# Substitutions in a nanobody against an Actinomycetes phosphopantetheine attachment site

Target sequence: MTEQAWTAPFEETLRRYLTLLPPGTPISEDLSLATYGVDSLATVSLLLDLEEAFDVTFPDHLLTESTFATPAGLWAVIDSLLVHDSAR

Starting nanobody (VHH) sequence: EVQLVESGGGLVKPGGSLRLSCAASGFTFSSYIMAWFRQAPGKEREFVSAILTSGRALYADSVKGRFTISRDNAKNSLYLQMNSLRAEDTAVYYCAAFKYRRGYPPTEDGGVWGQGTLVTVSS

A model of the two together, with the target as the first chain:
């Protein structure tokens, strides 16, 4: 079993976009999001879904193809934003 | 009637600039994500840039720093300023509009599309 590095809400949101991943397949940390259904158009919607789900706003410099390449990379950005936002 | 009409395409030498426009009608322009796609001969249509309802912009890595997307909601218009053009930028450029829906991955047939404007970058 692949170790999960993210929360259930993140995985639930991400699975809606992994339309080419067989049901029940574990989401590995280095899985290629683009290979499994997250094209550039889907990336825009996924961004907005994640910002709403976690109440964060991605800074512009992190809106890059590398940010949306893998689940681990994407979660790392969200996790970092949650740490900074919680100080209020 | 929903319509997107692109203009501003043409022939330009490498290193040159063009500004594309897209006039929208028949829908609430300010509530849509607007985007530019392009399709070179023999290739799949590819994403170029999108601008969100908030004004935030996203770019394909291949055009970042050279292209600038903008929108004018009062004029129902979308723009793409293309600088430092290269031969590989040669394509038909399409204006597209998408409504964001939480939890629903978008499809190309779910969007509104223009007919395209040809950009040719050639010596």
């Amino acid at each position: 079993m692949t170790e999960q590095a993210w929360t259930a809400p993140f995985e639930e949101t991400l699975r809606r976009y992994l339309t080419l991943l067989p049901p029940g397949t574990p989401i590995s940390e280095d899985l290629s999001l683009a290979t499994y259904g997250v094209d550039s158009l889907a990336t825009v919607s996924l961004l907005l879904d994640l910002e709403e789900a976690f109440d964060v706003t991605f800074p512009d410099h992190l809106l890059t193809e590398s940010t949306f390449a893998t689940p681990a990379g994407l979660w790392a950005v969200i996790d970092s934003l949650l740490v900074h936002d919680s100080a209020r | 009637e929903v319509q997107l009409v692109e203009s501003g395409g043409g022939l330009v030498k490498p290193g040159g600039s063009l500004r594309l426009s897209c006039a929208a009608s028949g829908f609430t322009f300010s509530s849509y994500i607007m985007a530019w796609f392009r399709q070179a001969p023999g290739k799949e249509r590819e994403f170029v840039s999108a601008i969100l309802t908030s004004g935030r912009a996203l770019y394909a890595d291949s055009v970042k720093g050279r292209f600038t997307i903008s929108r004018d909601n009062a004029k129902n218009s979308l723009y793409l300023q293309m600088n430092s053009l290269r031969a590989e930028d040669t394509a038909v450029y399409y204006c597209a509009a998408f409504k964001y829906r939480r939890g629903y991955p978008p499809t190309e047939d779910g969007g509104v599309w223009g007919q395209g404007t040809l950009v040719t970058v050639s010596s």

The target is a phosphopantetheine attachment site protein from Actinomycetes, or possibly one domain of it. Residues are numbered sequentially along each chain, without an antibody scheme. All structures and binding changes here are computational predictions rather than measurements.

The site is mostly helical, mixing hydrophobic and acidic residues. From the binder's CDR3, Phe98 and Pro106 rest on target Leu41, Tyr100 and Gly103 hydrogen-bond to target Asp49, and Arg102 pairs with target Glu52. In CDR2, Arg56 forms a salt bridge with target Glu51, and Leu58 meets target Leu47. CDR1 touches target Val44, while the framework reaches target Ser40, Leu63 and Glu65.

Each trial makes a substitution in the reference, meaning the best design so far, and is compared with it.

## Trial 1: Leu58His

Leu58His, in CDR2, gives a predicted loss. Leucine lies against target Leu47, whereas histidine contacts target Leu63 instead. Both partners are hydrophobic, so the more polar imidazole is probably a poorer match for this surface.

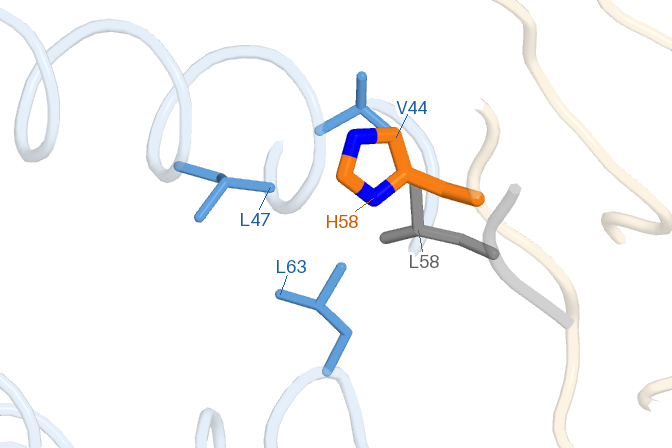
Leu58His, with the old side chain in gray, the new one in orange, and target Val44, Leu47 and Leu63 in blue. Throughout, dashed lines are the polar contacts of just the one model drawn; the discussion ignores those that don't recur across predictions.

## Trial 2: Tyr104Asp

Tyr104Asp, in CDR3, ranks about level with the reference and is not kept. Tyrosine only grazes target Tyr17 and Ser45, and aspartate only grazes Tyr17. Exchanging an aromatic ring for a short acid is a big chemical change, so this side chain seems to contribute little.

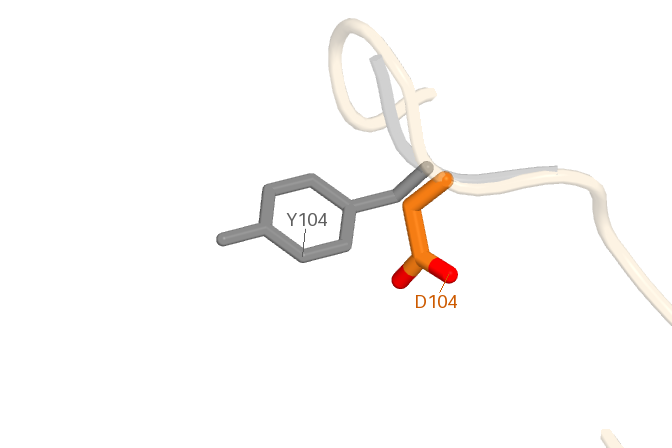
Tyr104Asp, with no target residue near enough to be drawn.

## Trial 3: Arg56Tyr

The predicted effect of Arg56Tyr is strongly negative. The CDR2 arginine forms a salt bridge with target Glu51, which an uncharged tyrosine cannot reproduce. That is a plausible cause, but the variant cannot be placed reliably on the target, so its contacts are unknown.

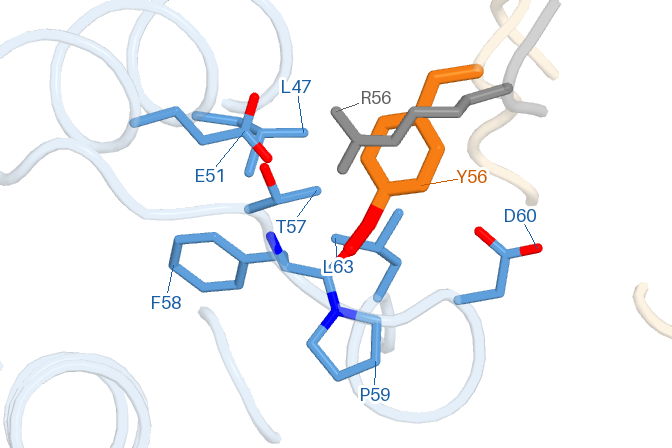
Arg56Tyr, shown with target residues including Leu47, Glu51, Phe58 and Leu63.

## Trial 4: Pro105Phe

Pro105Phe ranks lower. Either residue contacts target Tyr17, but the CDR3 neighbors change: binder Gly103 loses its backbone hydrogen bond to target Asp49, and binder Pro106 comes away from target Leu41 and Ala42. Proline restricts backbone rotation, so it may be holding the loop in a shape those contacts need.

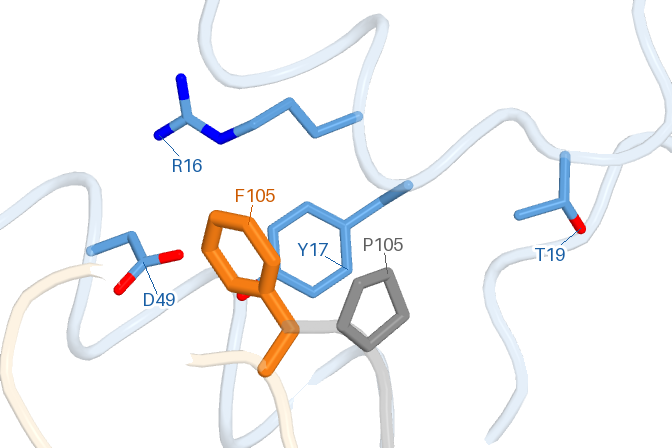
Pro105Phe beside target Arg16, Tyr17, Thr19 and Asp49.

## Trial 5: Leu58Phe

Leu58Phe gives a predicted gain and becomes the reference. In place of leucine's contact with target Leu47, the ring lies against target Thr43, Val44, Leu63, Thr64, Glu65 and Phe68. Nearby, binder Arg56 now touches target Leu63 and binder Asp61 hydrogen-bonds to target Thr64, although binder Lys64 loses its bond to the Leu63 backbone.

Taken with the histidine result, this suggests that a ring alone is not enough: the patch seems to favor a large, nonpolar side chain.

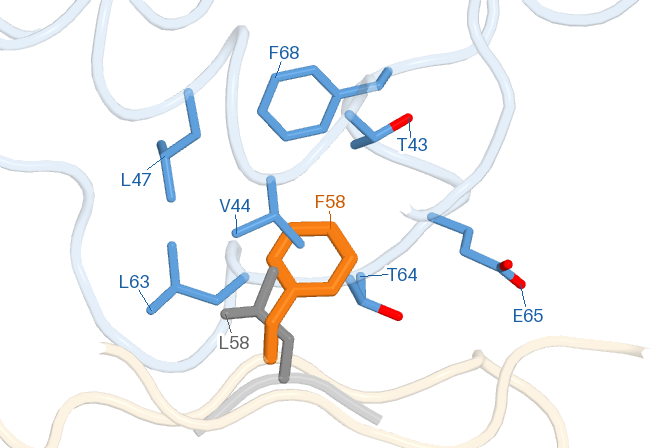
Leu58Phe among target Thr43, Val44, Leu47, Leu63, Thr64, Glu65 and Phe68.

## Trial 6: Arg102Pro

Arg102Pro leaves the ranking essentially unchanged, so the reference stays. The CDR3 arginine lies along target Glu52 and forms a salt bridge with it, while proline merely brushes target Asp49. The ion pair appears to be worth little, perhaps because pairing charges costs them favorable interactions with water.

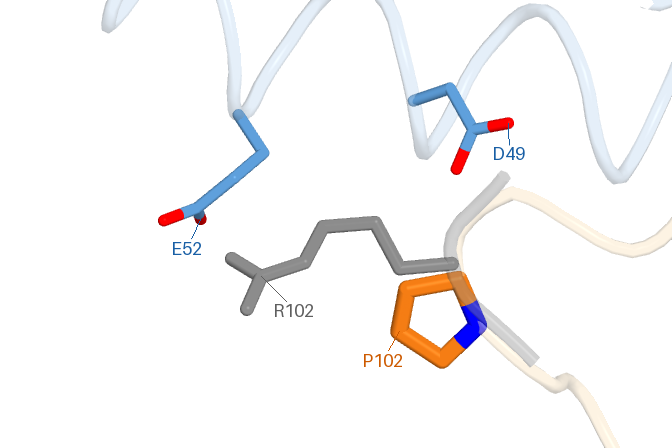
Arg102Pro near target Asp49 and Glu52.

## Trial 7: Gly103Ser

The predicted effect of Gly103Ser is neutral, and it is not adopted. Serine preserves the CDR3 backbone hydrogen bond to target Asp49 and adds packing and a hydrogen bond with target Arg16. Extra contacts in a model do not necessarily improve predicted binding.

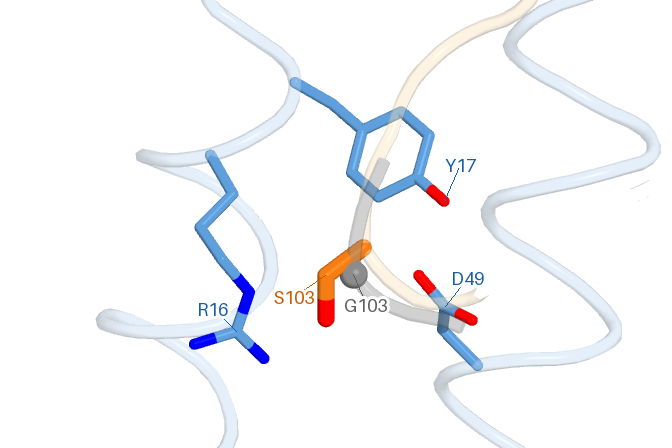
Gly103Ser with target Arg16, Tyr17 and Asp49.

## Trial 8: Gly103Tyr

Gly103Tyr ranks about the same as the reference, which keeps its glycine. The ring settles against target Arg16 and Asp49, and the backbone bond to Asp49 survives. In this version of the loop there is evidently room for a large side chain, but no clear reward for it.

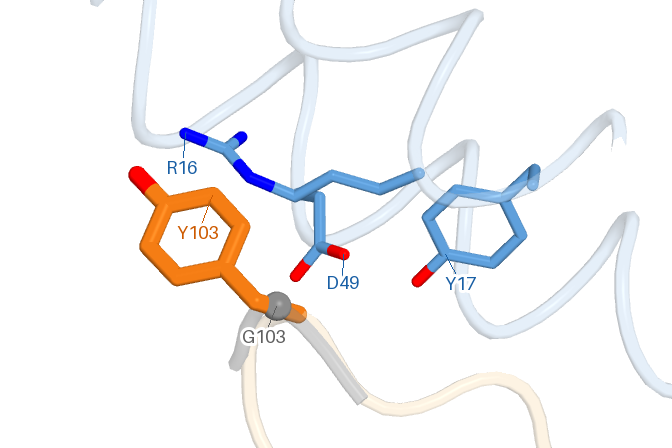
Gly103Tyr next to target Arg16, Tyr17 and Asp49.

## Trial 9: Tyr104Ala

Tyr104Ala brings no clear predicted gain or loss and is set aside. Of tyrosine's faint contacts with target Tyr17 and Ser45, alanine retains only the first. As with aspartate, removing the ring costs little, which fits a position at the edge of the interface.

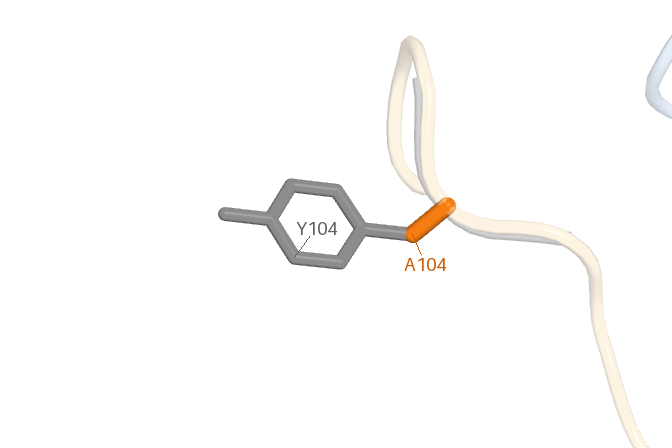
Tyr104Ala, with no target residue within drawing range.

## Trial 10: Arg102Ser

With Arg102Ser the ranking hardly moves, and the reference is retained. Serine trades arginine's packing and salt bridge at target Glu52 for a hydrogen bond to target Asp49. The new bond might compensate, but proline fares similarly without it, so the simpler reading is that the positive charge is dispensable.

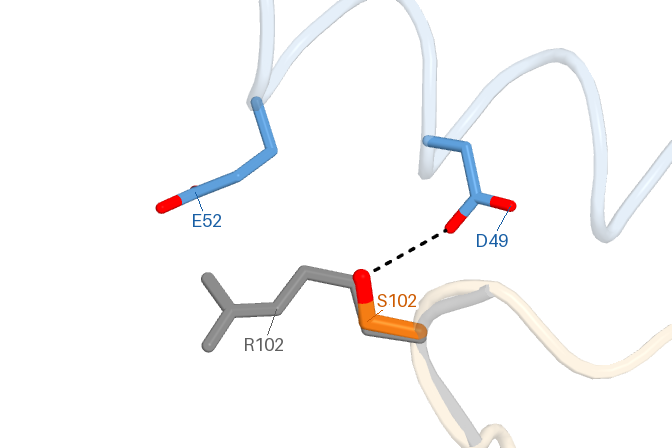
Arg102Ser beside target Asp49 and Glu52.

## Trial 11: Ala50Lys

Ala50Lys, in CDR2, produces a large predicted loss. Alanine just reaches target Val44. Lysine presses against it and hydrogen-bonds to target Thr43 and the Ser40 backbone. Its neighbors rearrange: binder Phe58 leaves target Thr43 and Val44 for Leu47, and binder Leu52 moves from target Leu48 to Val44.

The likely problem is a long, charged side chain crowding a largely nonpolar area, at a cost the new hydrogen bonds cannot repay.

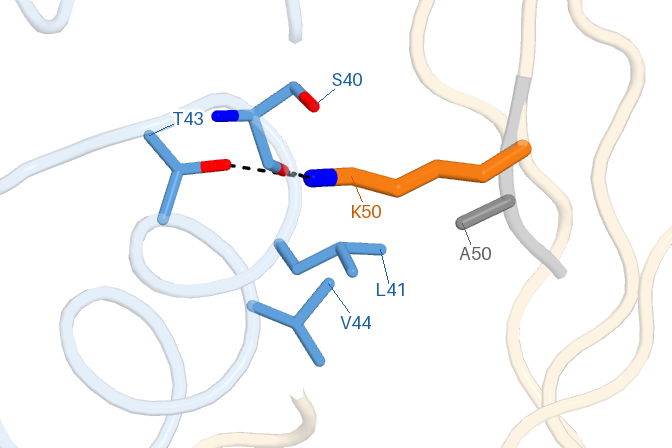
Ala50Lys with target Ser40, Leu41, Thr43 and Val44.

## Trial 12: Thr107His

Thr107His has no appreciable predicted effect and is not carried forward. This CDR3 threonine skims target Leu41, and histidine finds no consistent partner on the target. Neither appears to do much at the interface.

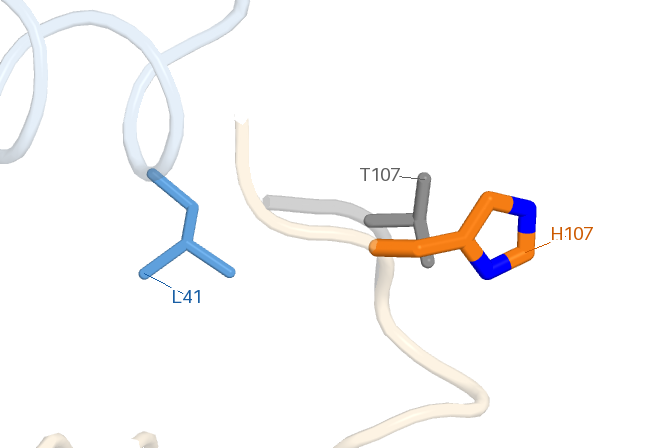
Thr107His near target Leu41.

## Trial 13: Arg56Asn

Arg56Asn ranks lower than the reference. Asparagine still touches target Leu63 but lacks arginine's salt bridge to target Glu51 and its hydrogen bond to the backbone of target Phe58. Binder Asp61 also loses its bond to target Thr64, and new packing by binder Ile33, Leu52 and Pro105 does not make up the difference.

Both uncharged replacements at this position rank lower, suggesting that arginine's charge and reach matter here much more than at binder position 102.

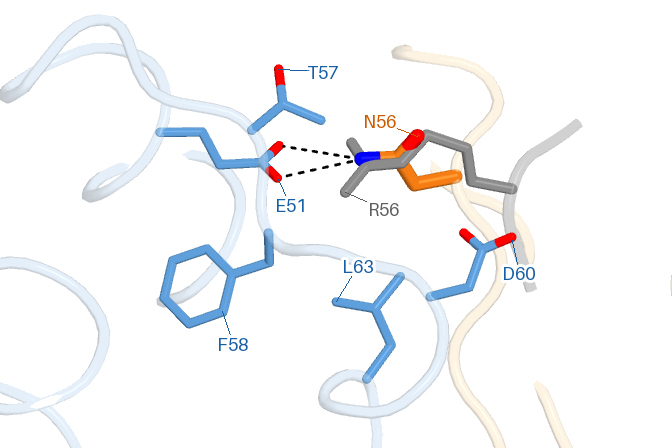
Arg56Asn with target Glu51, Thr57, Phe58, Asp60 and Leu63.

## Trial 14: Arg102Tyr

The predicted effect of Arg102Tyr is positive, and it joins Leu58Phe in the reference. Tyrosine gives up the salt bridge but stays against target Glu52 and also covers target Asp49. Since proline and serine remove the charge without benefit, the gain probably comes from the ring's broad packing surface. An acidic patch does not always call for a basic partner.

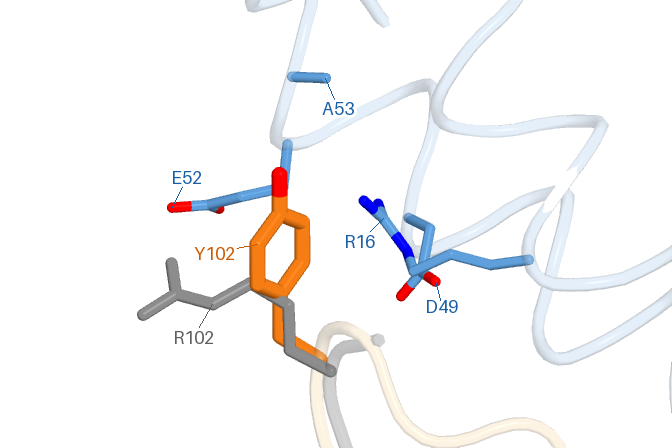
Arg102Tyr alongside target Arg16, Asp49, Glu52 and Ala53.

## Trial 15: Tyr100Met

Tyr100Met ranks far lower. The CDR3 tyrosine lies across target Ser45, Leu48 and Asp49, hydrogen-bonding to both the side chain and backbone of Asp49. Methionine makes only glancing contact with Leu48, and binder Pro106 loses its packing with target Ala42 and Ser45. A flexible thioether apparently cannot replace a rigid ring bearing a hydroxyl, though this trial does not separate packing from hydrogen bonding.

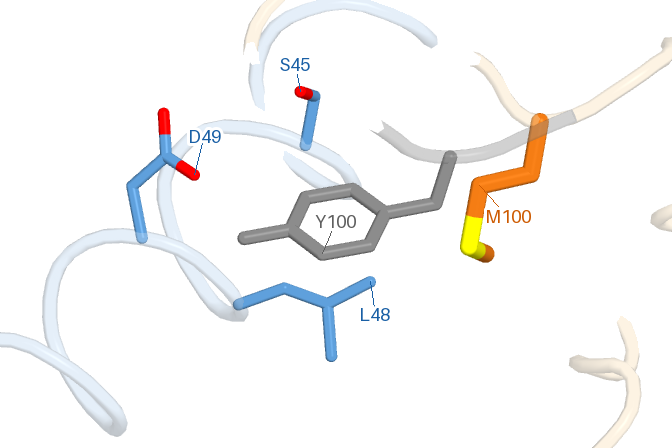
Tyr100Met with target Ser45, Leu48 and Asp49.

## Trial 16: Pro106Leu

Pro106Leu ranks higher and is carried into the reference. Leucine keeps proline's contacts with target Leu41 and Ser45, drops target Ala42, and adds a backbone hydrogen bond to Ser45. Binder Phe37, in the framework, now reaches Leu41 too. The gain comes despite binder Arg56 losing its bond to the target Phe58 backbone and binder Tyr100 losing its packing with target Asp49.

Proline has no backbone NH to donate, so freeing that group may matter as much as the leucine side chain.

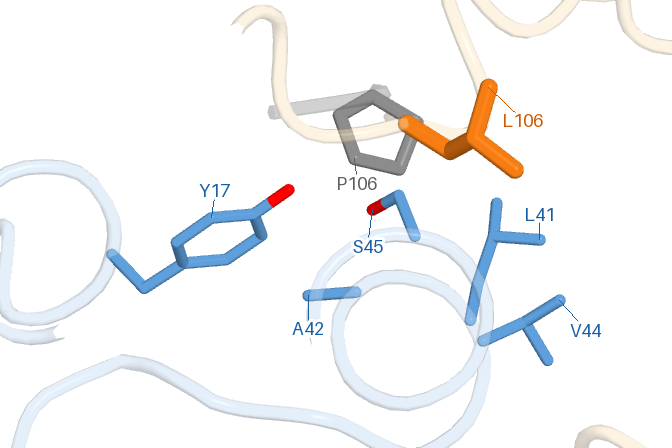
Pro106Leu among target Tyr17, Leu41, Ala42, Val44 and Ser45.

## Trial 17: Gly103Gln

For Gly103Gln, the predicted loss is large. Glycine's backbone bond to target Asp49 disappears, and glutamine sits against target Ala42 instead. Binder Tyr100 loses its bond to the Asp49 backbone and binder Tyr102 comes off target Asp49 and Glu52, although binder Arg101 gains a salt bridge to Asp49.

This looks like a rearrangement of CDR3. Size alone is an unlikely explanation, because serine and tyrosine are tolerated and preserve the backbone bond. Those trials precede Arg102Tyr and Pro106Leu, however, so the cause could be glutamine itself or the altered loop around it.

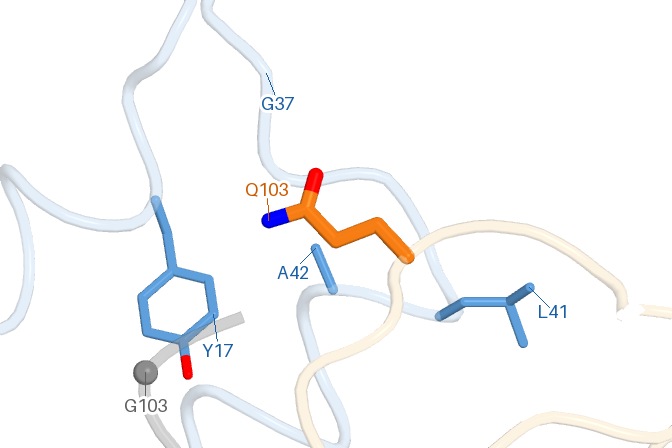
Gly103Gln, with the old binder overlaid on the new pose, near target Tyr17, Gly37, Leu41 and Ala42.

## Trial 18: Tyr100Leu

Tyr100Leu has a strongly negative predicted effect. Leucine maintains tyrosine's packing against target Ser45 and Leu48 but makes none of its hydrogen bonds to target Asp49. This is a cleaner comparison than methionine, and it points to those hydrogen bonds as a major part of tyrosine's contribution.

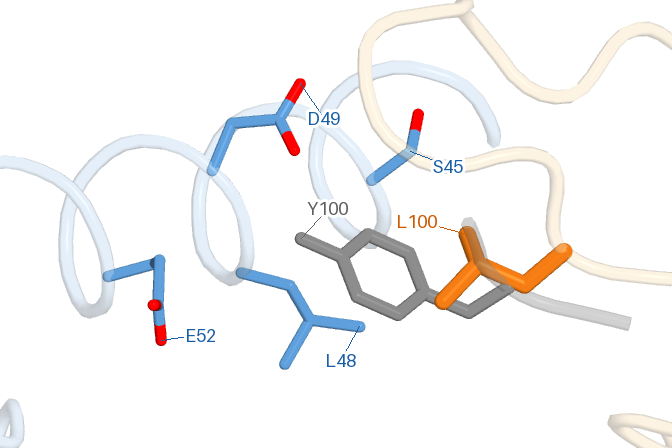
Tyr100Leu beside target Ser45, Leu48, Asp49 and Glu52.

## Trial 19: Tyr59Val

Tyr59Val, in CDR2, ranks on a par with the reference and is not kept. Tyrosine lightly touches target Leu63 and Glu65. With valine, the binder backbone hydrogen-bonds to target Thr64 and the Leu63 backbone, and binder Ile33 gains contact with target Val44. The contacts do not explain why no gain follows.

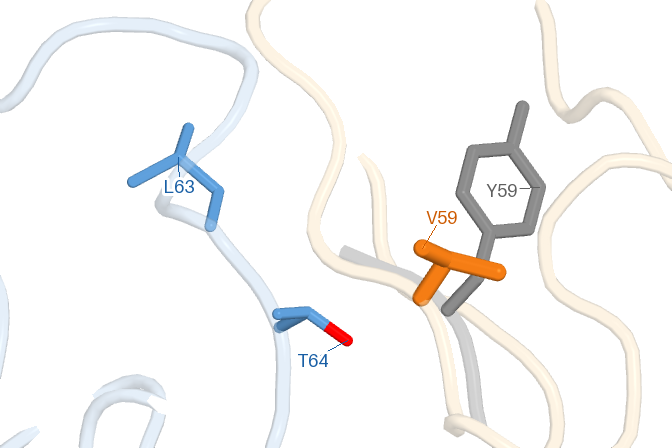
Tyr59Val next to target Leu63 and Thr64.

## The final design

The best design combines Leu58Phe, Arg102Tyr and Pro106Leu. It ranks far higher than the starting nanobody, and its interface is predicted with confidence.

Final sequence: EVQLVESGGGLVKPGGSLRLSCAASGFTFSSYIMAWFRQAPGKEREFVSAILTSGRAFYADSVKGRFTISRDNAKNSLYLQMNSLRAEDTAVYYCAAFKYRYGYPLTEDGGVWGQGTLVTVSS

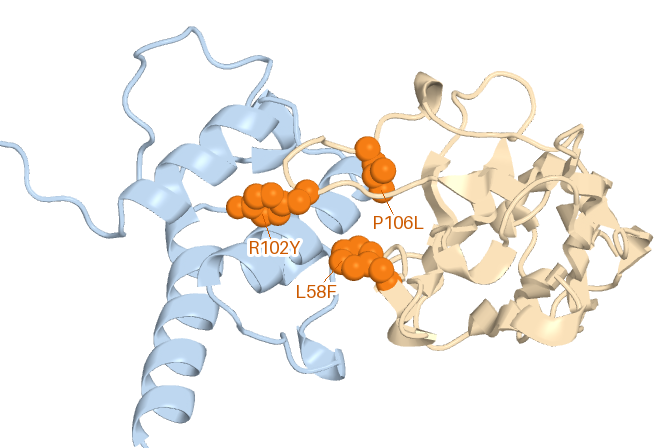
The final complex, with the target in pale blue, the binder in pale orange, and the Leu58Phe, Arg102Tyr and Pro106Leu side chains as orange spheres.

## What this target wants from a binder

The predictions favor a CDR3 anchored on target Asp49 by hydrogen bonds from binder Tyr100 and the backbone of Gly103. Around that anchor, they favor tyrosine at binder position 102 lying over target Asp49 and Glu52, proline at 105 against target Tyr17, and leucine at 106, which covers target Leu41 while its backbone bonds to target Ser45.

In CDR2, they favor a large nonpolar ring at position 58, spanning target Val44, Leu63 and Phe68, and an arginine at 56 that reaches target Glu51. Alanine is much preferred to lysine at binder position 50, which probably needs to stay small or uncharged.

The changes to avoid are replacing binder Tyr100 with a purely hydrophobic residue, removing the charge of Arg56, putting a polar ring at 58, and disturbing the hold of CDR3 on target Asp49, as Pro105Phe and Gly103Gln appear to do. Binder positions 59, 104 and 107 tolerate the substitutions tried, but none of those offers a predicted gain.